Nanobody design against a Bacteroidota CHRD domain-containing protein

The target is a CHRD domain-containing protein from Bacteroidota, and the sequence used may be one domain of it. The site is a surface of strands and loops, engaged by a 122-residue nanobody. All structures and binding effects described here are predictions, not experimental results.

Target sequence: MKKYLRNILILIALVTAVSCEQETLDPITTAAPGGGTLSNYVAYSVDSITGQQTNVHGRVVFWKDNLSRTLVQVSLYNTVADTFHPAFFVEGAIGSGAGMLTELHMIDGNKGELGTNKFFVITDTEYFDTITEKDMHIAIYLSASDNTIVSAGNLGANASPVDQSN

Starting nanobody: QVQLQESGGGLVQAGGSLRLSCAASGTIFRIDAMGWYRQAPGKEREFVATITSDRFTLYADSVKGRFTISRDNAKNTVYLQMNSLKPEDTAVYYCAVLVRLYEETLDVEVYWGQGTQVTVSS

The two are predicted to dock like this:
Amino acid sequence: MKKYLRNILILIALVTAVSCEQETLDPITTAAPGGGTLSNYVAYSVDSITGQQTNVHGRVVFWKDNLSRTLVQVSLYNTVADTFHPAFFVEGAIGSGAGMLTELHMIDGNKGELGTNKFFVITDTEYFDTITEKDMHIAIYLSASDNTIVSAGNLGANASPVDQSN
Amino acid sequence: QVQLQESGGGLVQAGGSLRLSCAASGTIFRIDAMGWYRQAPGKEREFVATITSDRFTLYADSVKGRFTISRDNAKNTVYLQMNSLKPEDTAVYYCAVLVRLYEETLDVEVYWGQGTQVTVSS
Repeated sequence: MKKYLRNILILIALVTAVSCEQETLDPITTAAPGGGTLSNYVAYSVDSITGQQTNVHGRVVFWKDNLSRTLVQVSLYNTVADTFHPAFFVEGAIGSGAGMLTELHMIDGNKGELGTNKFFVITDTEYFDTITEKDMHIAIYLSASDNTIVSAGNLGANASPVDQSN
Repeated sequence: QVQLQESGGGLVQAGGSLRLSCAASGTIFRIDAMGWYRQAPGKEREFVATITSDRFTLYADSVKGRFTISRDNAKNTVYLQMNSLKPEDTAVYYCAVLVRLYEETLDVEVYWGQGTQVTVSS
């Protein structure tokens, strides 16, 4: 009975997390590095790992700024408090075992970077316009001392973009 | 603007050991992740190991427990200690380095070594 009730609570929490994820957020309208308002984007889901109780999930958003740079924003729900999650773009689809492409900033587990303007900047001016062709995924790990994957998402050629809800 | 110098490959009998090195030089503000990849004849390149700027390490399942990645930040050098080598470890090994060229940007570039041959005889 306790296990069955706990599973119901986890399911309810997952549903409320999905409902909170569906809440509109204001578009990011703060000044970007180099000035301007960020409105041109490509976004992808970052999904929880089946069998993990944490259910870490969210989005990665690629923004194009007015200097044609790409600003990478990772926002995650259900992150682990008092830890930092290593995050990377990895070549290929999830499970391919291909090479690391980008070491992103670590994700602060206390907030999952929700509601922050924390960006990883890519200055290659051709990067944004080719995102949907890139053969890669994002991987999020538990901590610097534990390489358990807690969230992952196919990107570019390996997934369809999603809408960034307001 | 960045050169990678790989060394340490060669021929070794099964059960033996080799240590690969890859030193980065040139215009470098900071090195982020460093790693090793390998490609056997007729096969696709595969991941071997990576070590981040914060020394987080990741290994392919096929090499866990036998290979150890490390880095010397003062020398901008990454190492791969390969123990208990098997014939299936035979491949060209490439280092890859994520380099931040300038302090004022978070932008990084990926540089690949030319590769070093590792041959493990039975």

The starting design lays CDR2 over target Phe88 and Tyr141, CDR1 beside target Glu103, and CDR3 along target Met100 to Thr102 and Val121 to Thr123. Numbering is sequential along each chain and follows no antibody scheme. Swapped residues are the binder's, and the partners they touch are the target's.

1. In A33H + F56V, Ala33 has a backbone hydrogen bond to Glu103, and Phe56 lies against Pro86, Phe88, Tyr141, Ala144 and Asn147. The mutant ranks lower than the starting design. It has no reliable pose, but valine may cover too little of this largely nonpolar patch, or histidine may crowd the interface.

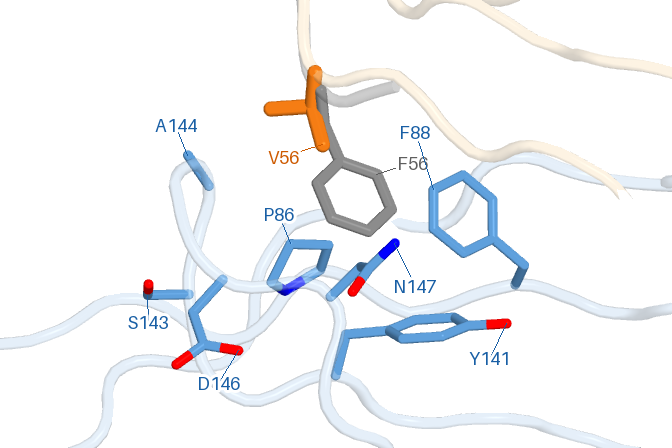
F56V overlaid on the earlier pose near target Pro86, Phe88 and Tyr141, with the old side chain gray, the new one orange and target residues blue. In every panel, a dashed line is a polar contact in that particular model; the discussion ignores those that don't recur across predictions.

2. S53Q + L58Y + V108W enlarges Ser53, which hydrogen-bonds to Glu103, Leu58, which touches Tyr141 and Asn147, and Val108, which has no stable partner. This mutant scores far below the starting design. Its placement is uncertain, so crowding is only a guess.

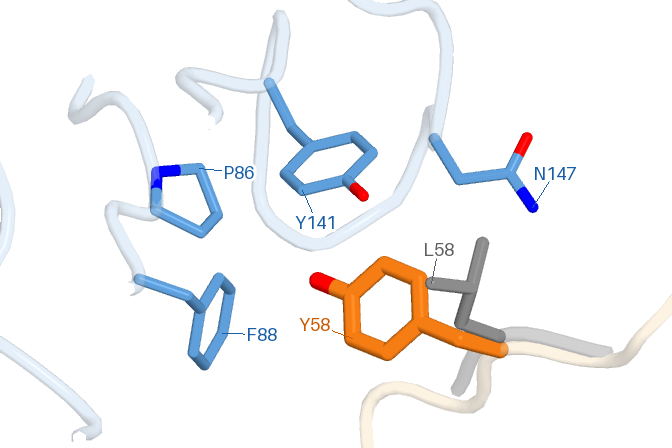
L58Y overlaid on the earlier pose near target Phe88, Tyr141 and Asn147.

3. Before T50L + T52I + T57V + L106P, Thr50 touches Met100, Thr52 meets Phe88 and Glu103, Thr57 grazes Asn147, and Leu106 rests on Val121. Binding is predicted to be much weaker, and no dependable pose emerges. CDR2 loses hydroxyl groups and proline constrains the CDR3 backbone, either of which could matter.

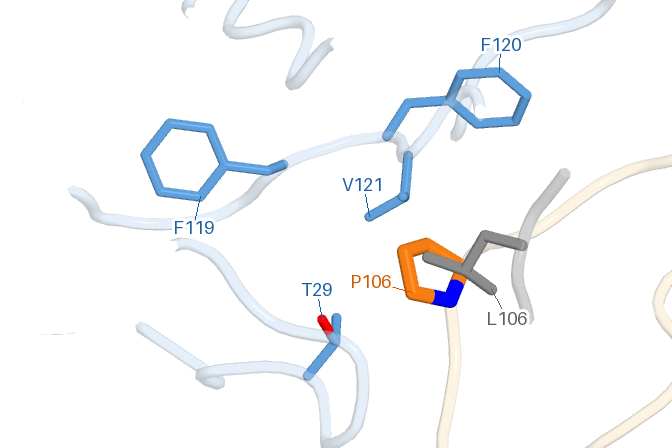
L106P near target Phe119, Phe120 and Val121.

4. A33S + T52S + R55G + F56I alters Ala33 at Glu103, Thr52 at Phe88 and Glu103, the unengaged Arg55, and Phe56 on the Phe88 patch. The mutant ranks higher and becomes the running best. In a shifted pose, Ser33, Ser52 and Ile56 all reach Met100, and binder Thr57 gains a hydrogen bond to Asn147. Smaller side chains may let CDR2 settle closer, though no swap can be credited alone.

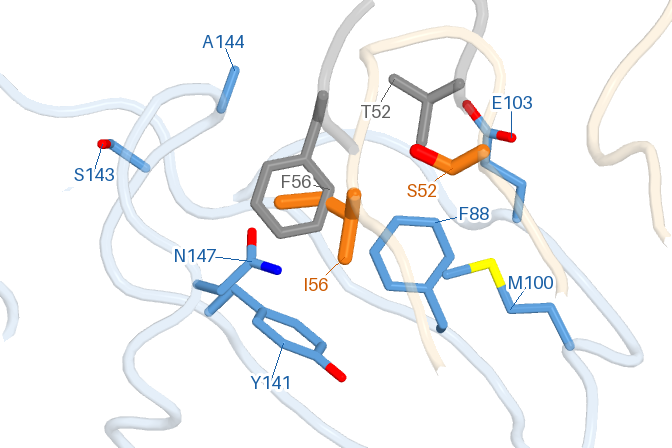
F56I and T52S near target Phe88, Met100 and Tyr141.

5. S52N + T57L replaces Ser52, against Phe88 and Met100, and Thr57, hydrogen-bonded to Asn147. The result scores far below the running best, without a trustworthy pose. Asparagine may be too large here, and leucine cannot form a side-chain hydrogen bond.

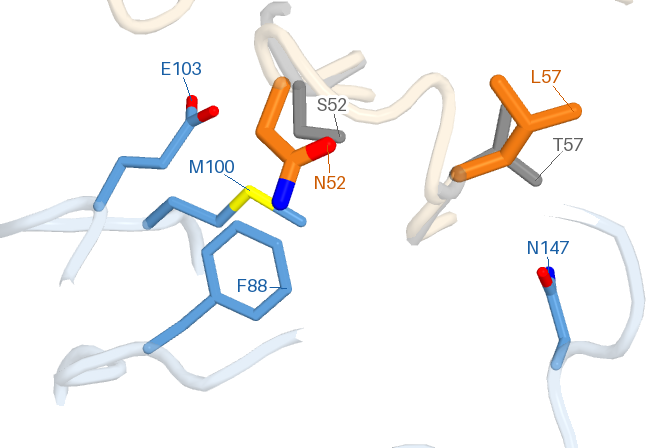
S52N and T57L overlaid on the earlier pose near target Phe88, Met100 and Asn147.

6. S52N + D54L + D107L again changes Ser52, together with Asp54, which touches Met106 and Ala144 near the like-charged Glu103, and Asp107, hydrogen-bonded to Thr123 and the Asp124 backbone. The mutant is predicted to bind more weakly. It docks differently, with Asn52 on Met106, Leu54 on Phe84 and Leu107 on Pro33, Phe119 and Val121. Losing the aspartate's hydrogen bonds plausibly frees CDR3.

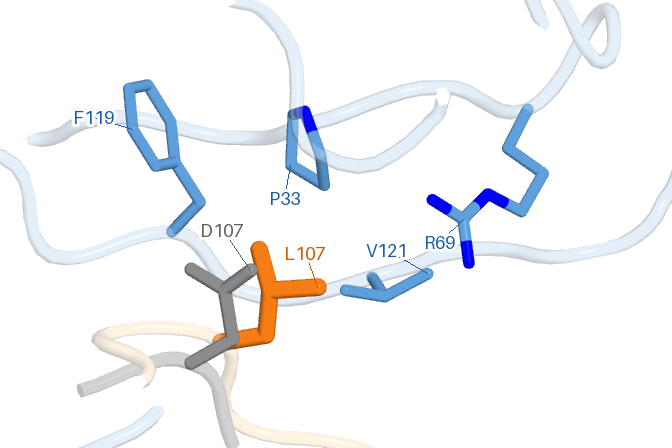
D107L near target Pro33, Phe119 and Val121, with the old binder overlaid on the new pose.

7. In F29S + I56F + V110I, neither Phe29 nor Val110 has a steady partner, while Ile56 covers the Phe88 patch and Met100. This mutant scores far above the running best and replaces it. The pose shifts: Phe56 touches Pro86, Phe88, Tyr141 and Asn147, Ile110 brushes Met100, and binder Asp32 and Ser33 hydrogen-bond to the backbones of Glu103 and Leu101, respectively. Ser29 makes no stable contact, so any effect is probably indirect, and the source of the gain is unresolved.

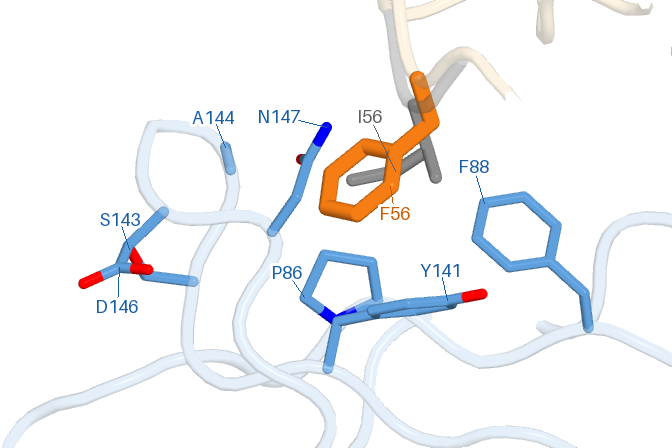
I56F near target Pro86, Phe88, Tyr141 and Asn147.

8. L98S + L106F + I110W changes Leu98, on Thr102, Leu106, among Phe89, Leu104, Phe120 and Ile122 and backbone-paired with Val121, and Ile110, at the edge of Met100. The mutant ranks lower. Phe106 keeps the pairing and Trp110 reaches Met100 and Leu101, but Ser98 disengages. The pose shifts and binder Arg30 loses a salt bridge to Glu103, so the added bulk may displace CDR1.

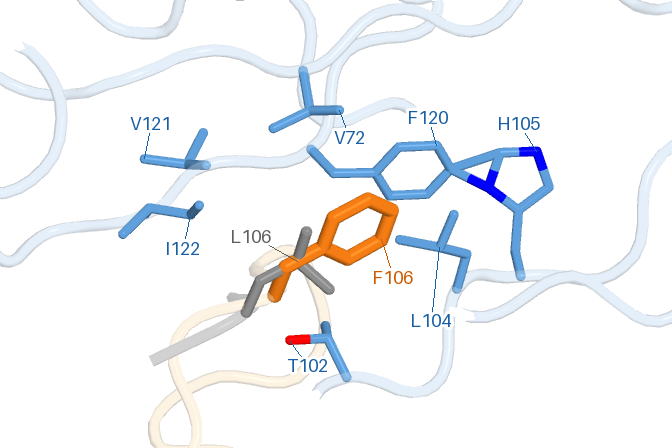
L106F near target Val72, Leu104, Phe120 and Ile122.

9. D32S + F56W + I110E replaces Asp32, bonded to the Glu103 backbone despite their like charges, Phe56 on the Phe88 patch, and Ile110 near Met100. Weaker binding is predicted. Ser32 hydrogen-bonds to Glu103, and Trp56 adds Ala144 and a bond to the Ser143 backbone. However, Glu110 approaches Glu91, which loses its hydrogen bond to binder Tyr37, suggesting that repulsion offsets the new contacts.

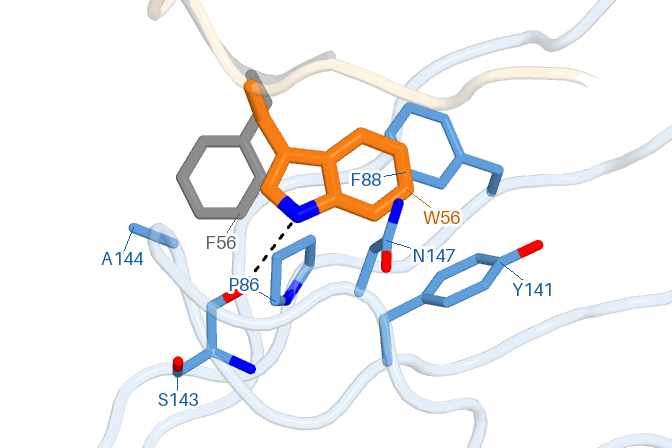
F56W near target Phe88, Tyr141 and Ser143, with the old binder overlaid on the new pose.

10. D32N + Y59W + L98I + R100L involves Asp32 and Arg100, both hydrogen-bonded to the Glu103 backbone, Leu98 on Thr102, and the unengaged Tyr59. The mutant ranks far lower and cannot be placed reliably. Removing arginine beside an acidic residue is one possible cause.

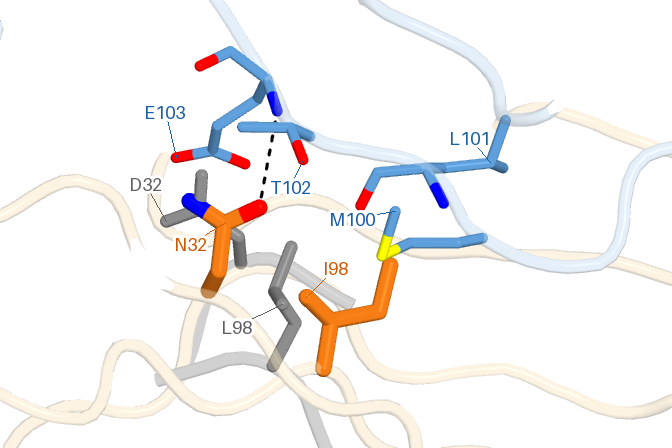
D32N and L98I near target Leu101, Thr102 and Glu103.

11. In F56I + V108T, Phe56 meets Pro86, Phe88, Tyr141 and Asn147, and Val108 skims Thr102. The mutant is predicted to bind more tightly and is carried forward. Ile56 keeps those partners and adds Met100 and Ala144, while Thr108 only grazes Leu101. Binder Ser33 and Thr50 also regain Met100, so closer packing there may outweigh the lost Arg30 salt bridge. Since the reverse swap accompanied the gain in mutant 7, isoleucine is not clearly superior by itself.

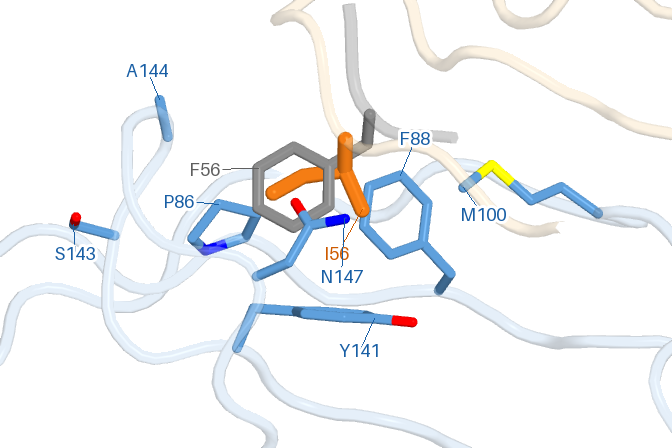
F56I near target Phe88, Met100, Tyr141 and Ala144.

12. I56S + T57Q replaces Ile56, spanning the Phe88 patch and Met100, and Thr57, bonded to Asn147. It scores far below the running best, with an uncertain pose. Serine probably leaves the nonpolar patch uncovered, and glutamine may be too long for threonine's hydrogen bond.

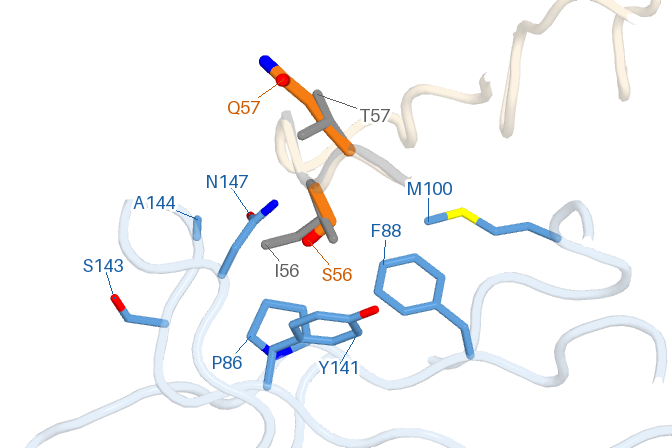
I56S and T57Q overlaid on the earlier pose near target Phe88, Tyr141 and Asn147.

13. Before D54F + Y102N + L106M + D107K, Asp54 touches Met106, Tyr102 grazes Thr123, Leu106 sits among Val72, Thr102, Leu104, Phe120 and Ile122, and Asp107 bonds to Thr123 and Asp124. The mutant is predicted to bind far more weakly. Phe54 gains contacts, but binder Met106 retains only Phe120, Lys107 loses the hydrogen bonds, and Asn102 disengages. The loosened CDR3 probably dominates.

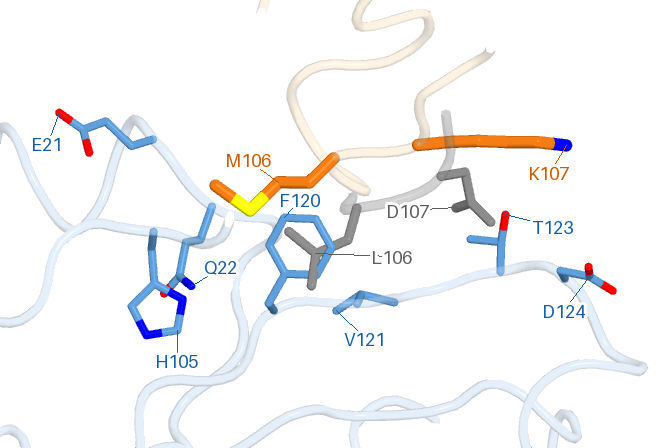
L106M and D107K near target Phe120, Thr123 and Asp124.

14. S52Y + L106F enlarges Ser52, against Phe88 and Met100, and Leu106, in the pocket beside Phe120. This mutant ranks far lower. In a different pose, Tyr52 reaches Glu103 and Met106, and Phe106 touches only Lys118. Because Phe106 stayed near its pocket in mutant 8, tyrosine is the likelier cause of the move.

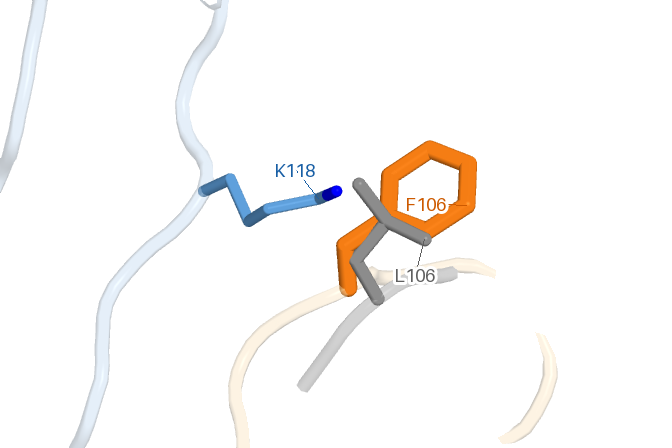
L106F near target Lys118, with the old binder overlaid on the new pose.

15. D32N + S52T changes Asp32, against the like-charged Glu103, and Ser52, against Phe88 and Met100. The mutant scores far below the running best. Both new residues keep the same partners, although binder Ile56 loses Met100. Threonine's extra methyl group may disturb CDR2, but the contacts hardly explain so large a drop.

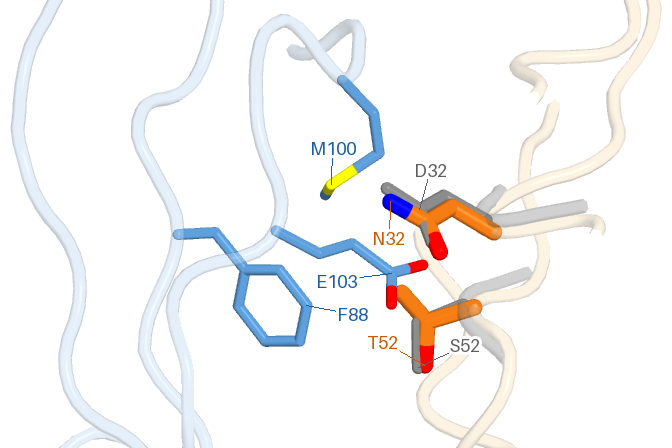
S52T and D32N near target Phe88, Met100 and Glu103.

The overall best is mutant 11, carrying F29S + A33S + T52S + R55G + F56I + V108T + V110I. It ranks far higher than the starting design, and its interface is predicted with confidence.

Final nanobody: QVQLQESGGGLVQAGGSLRLSCAASGTISRIDSMGWYRQAPGKEREFVATISSDGITLYADSVKGRFTISRDNAKNTVYLQMNSLKPEDTAVYYCAVLVRLYEETLDTEIYWGQGTQVTVSS

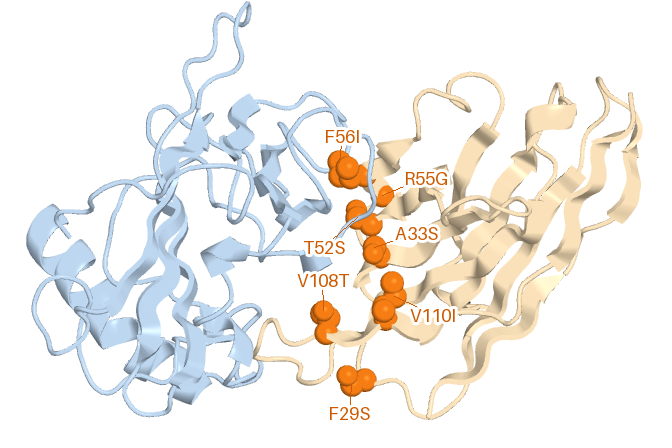
The final complex, with the target pale blue, the binder pale orange and side chains that differ from the start as orange spheres.

Although no swap is tested alone, the predictions favor a binder anchored by CDR2 and CDR3. In CDR2, they favor isoleucine or phenylalanine at 56 over target Pro86, Phe88 and Tyr141, a small serine at 52 against target Phe88 and Met100, and threonine at 57 to bond with target Asn147. In CDR3, they favor leucine at 106, filling the pocket at target Phe120 while its backbone pairs with Val121, and aspartate at 107 to bond with target Thr123 and the Asp124 backbone. Around target Glu103, binder Asp32, Ser33, Ser53 and Arg100 are worth keeping, even though Asp32 shares its charge. The predictions disfavor enlarging binder position 52, placing a small side chain at 56, replacing 57, 106 or 107, and putting an acid at 110 near target Glu91.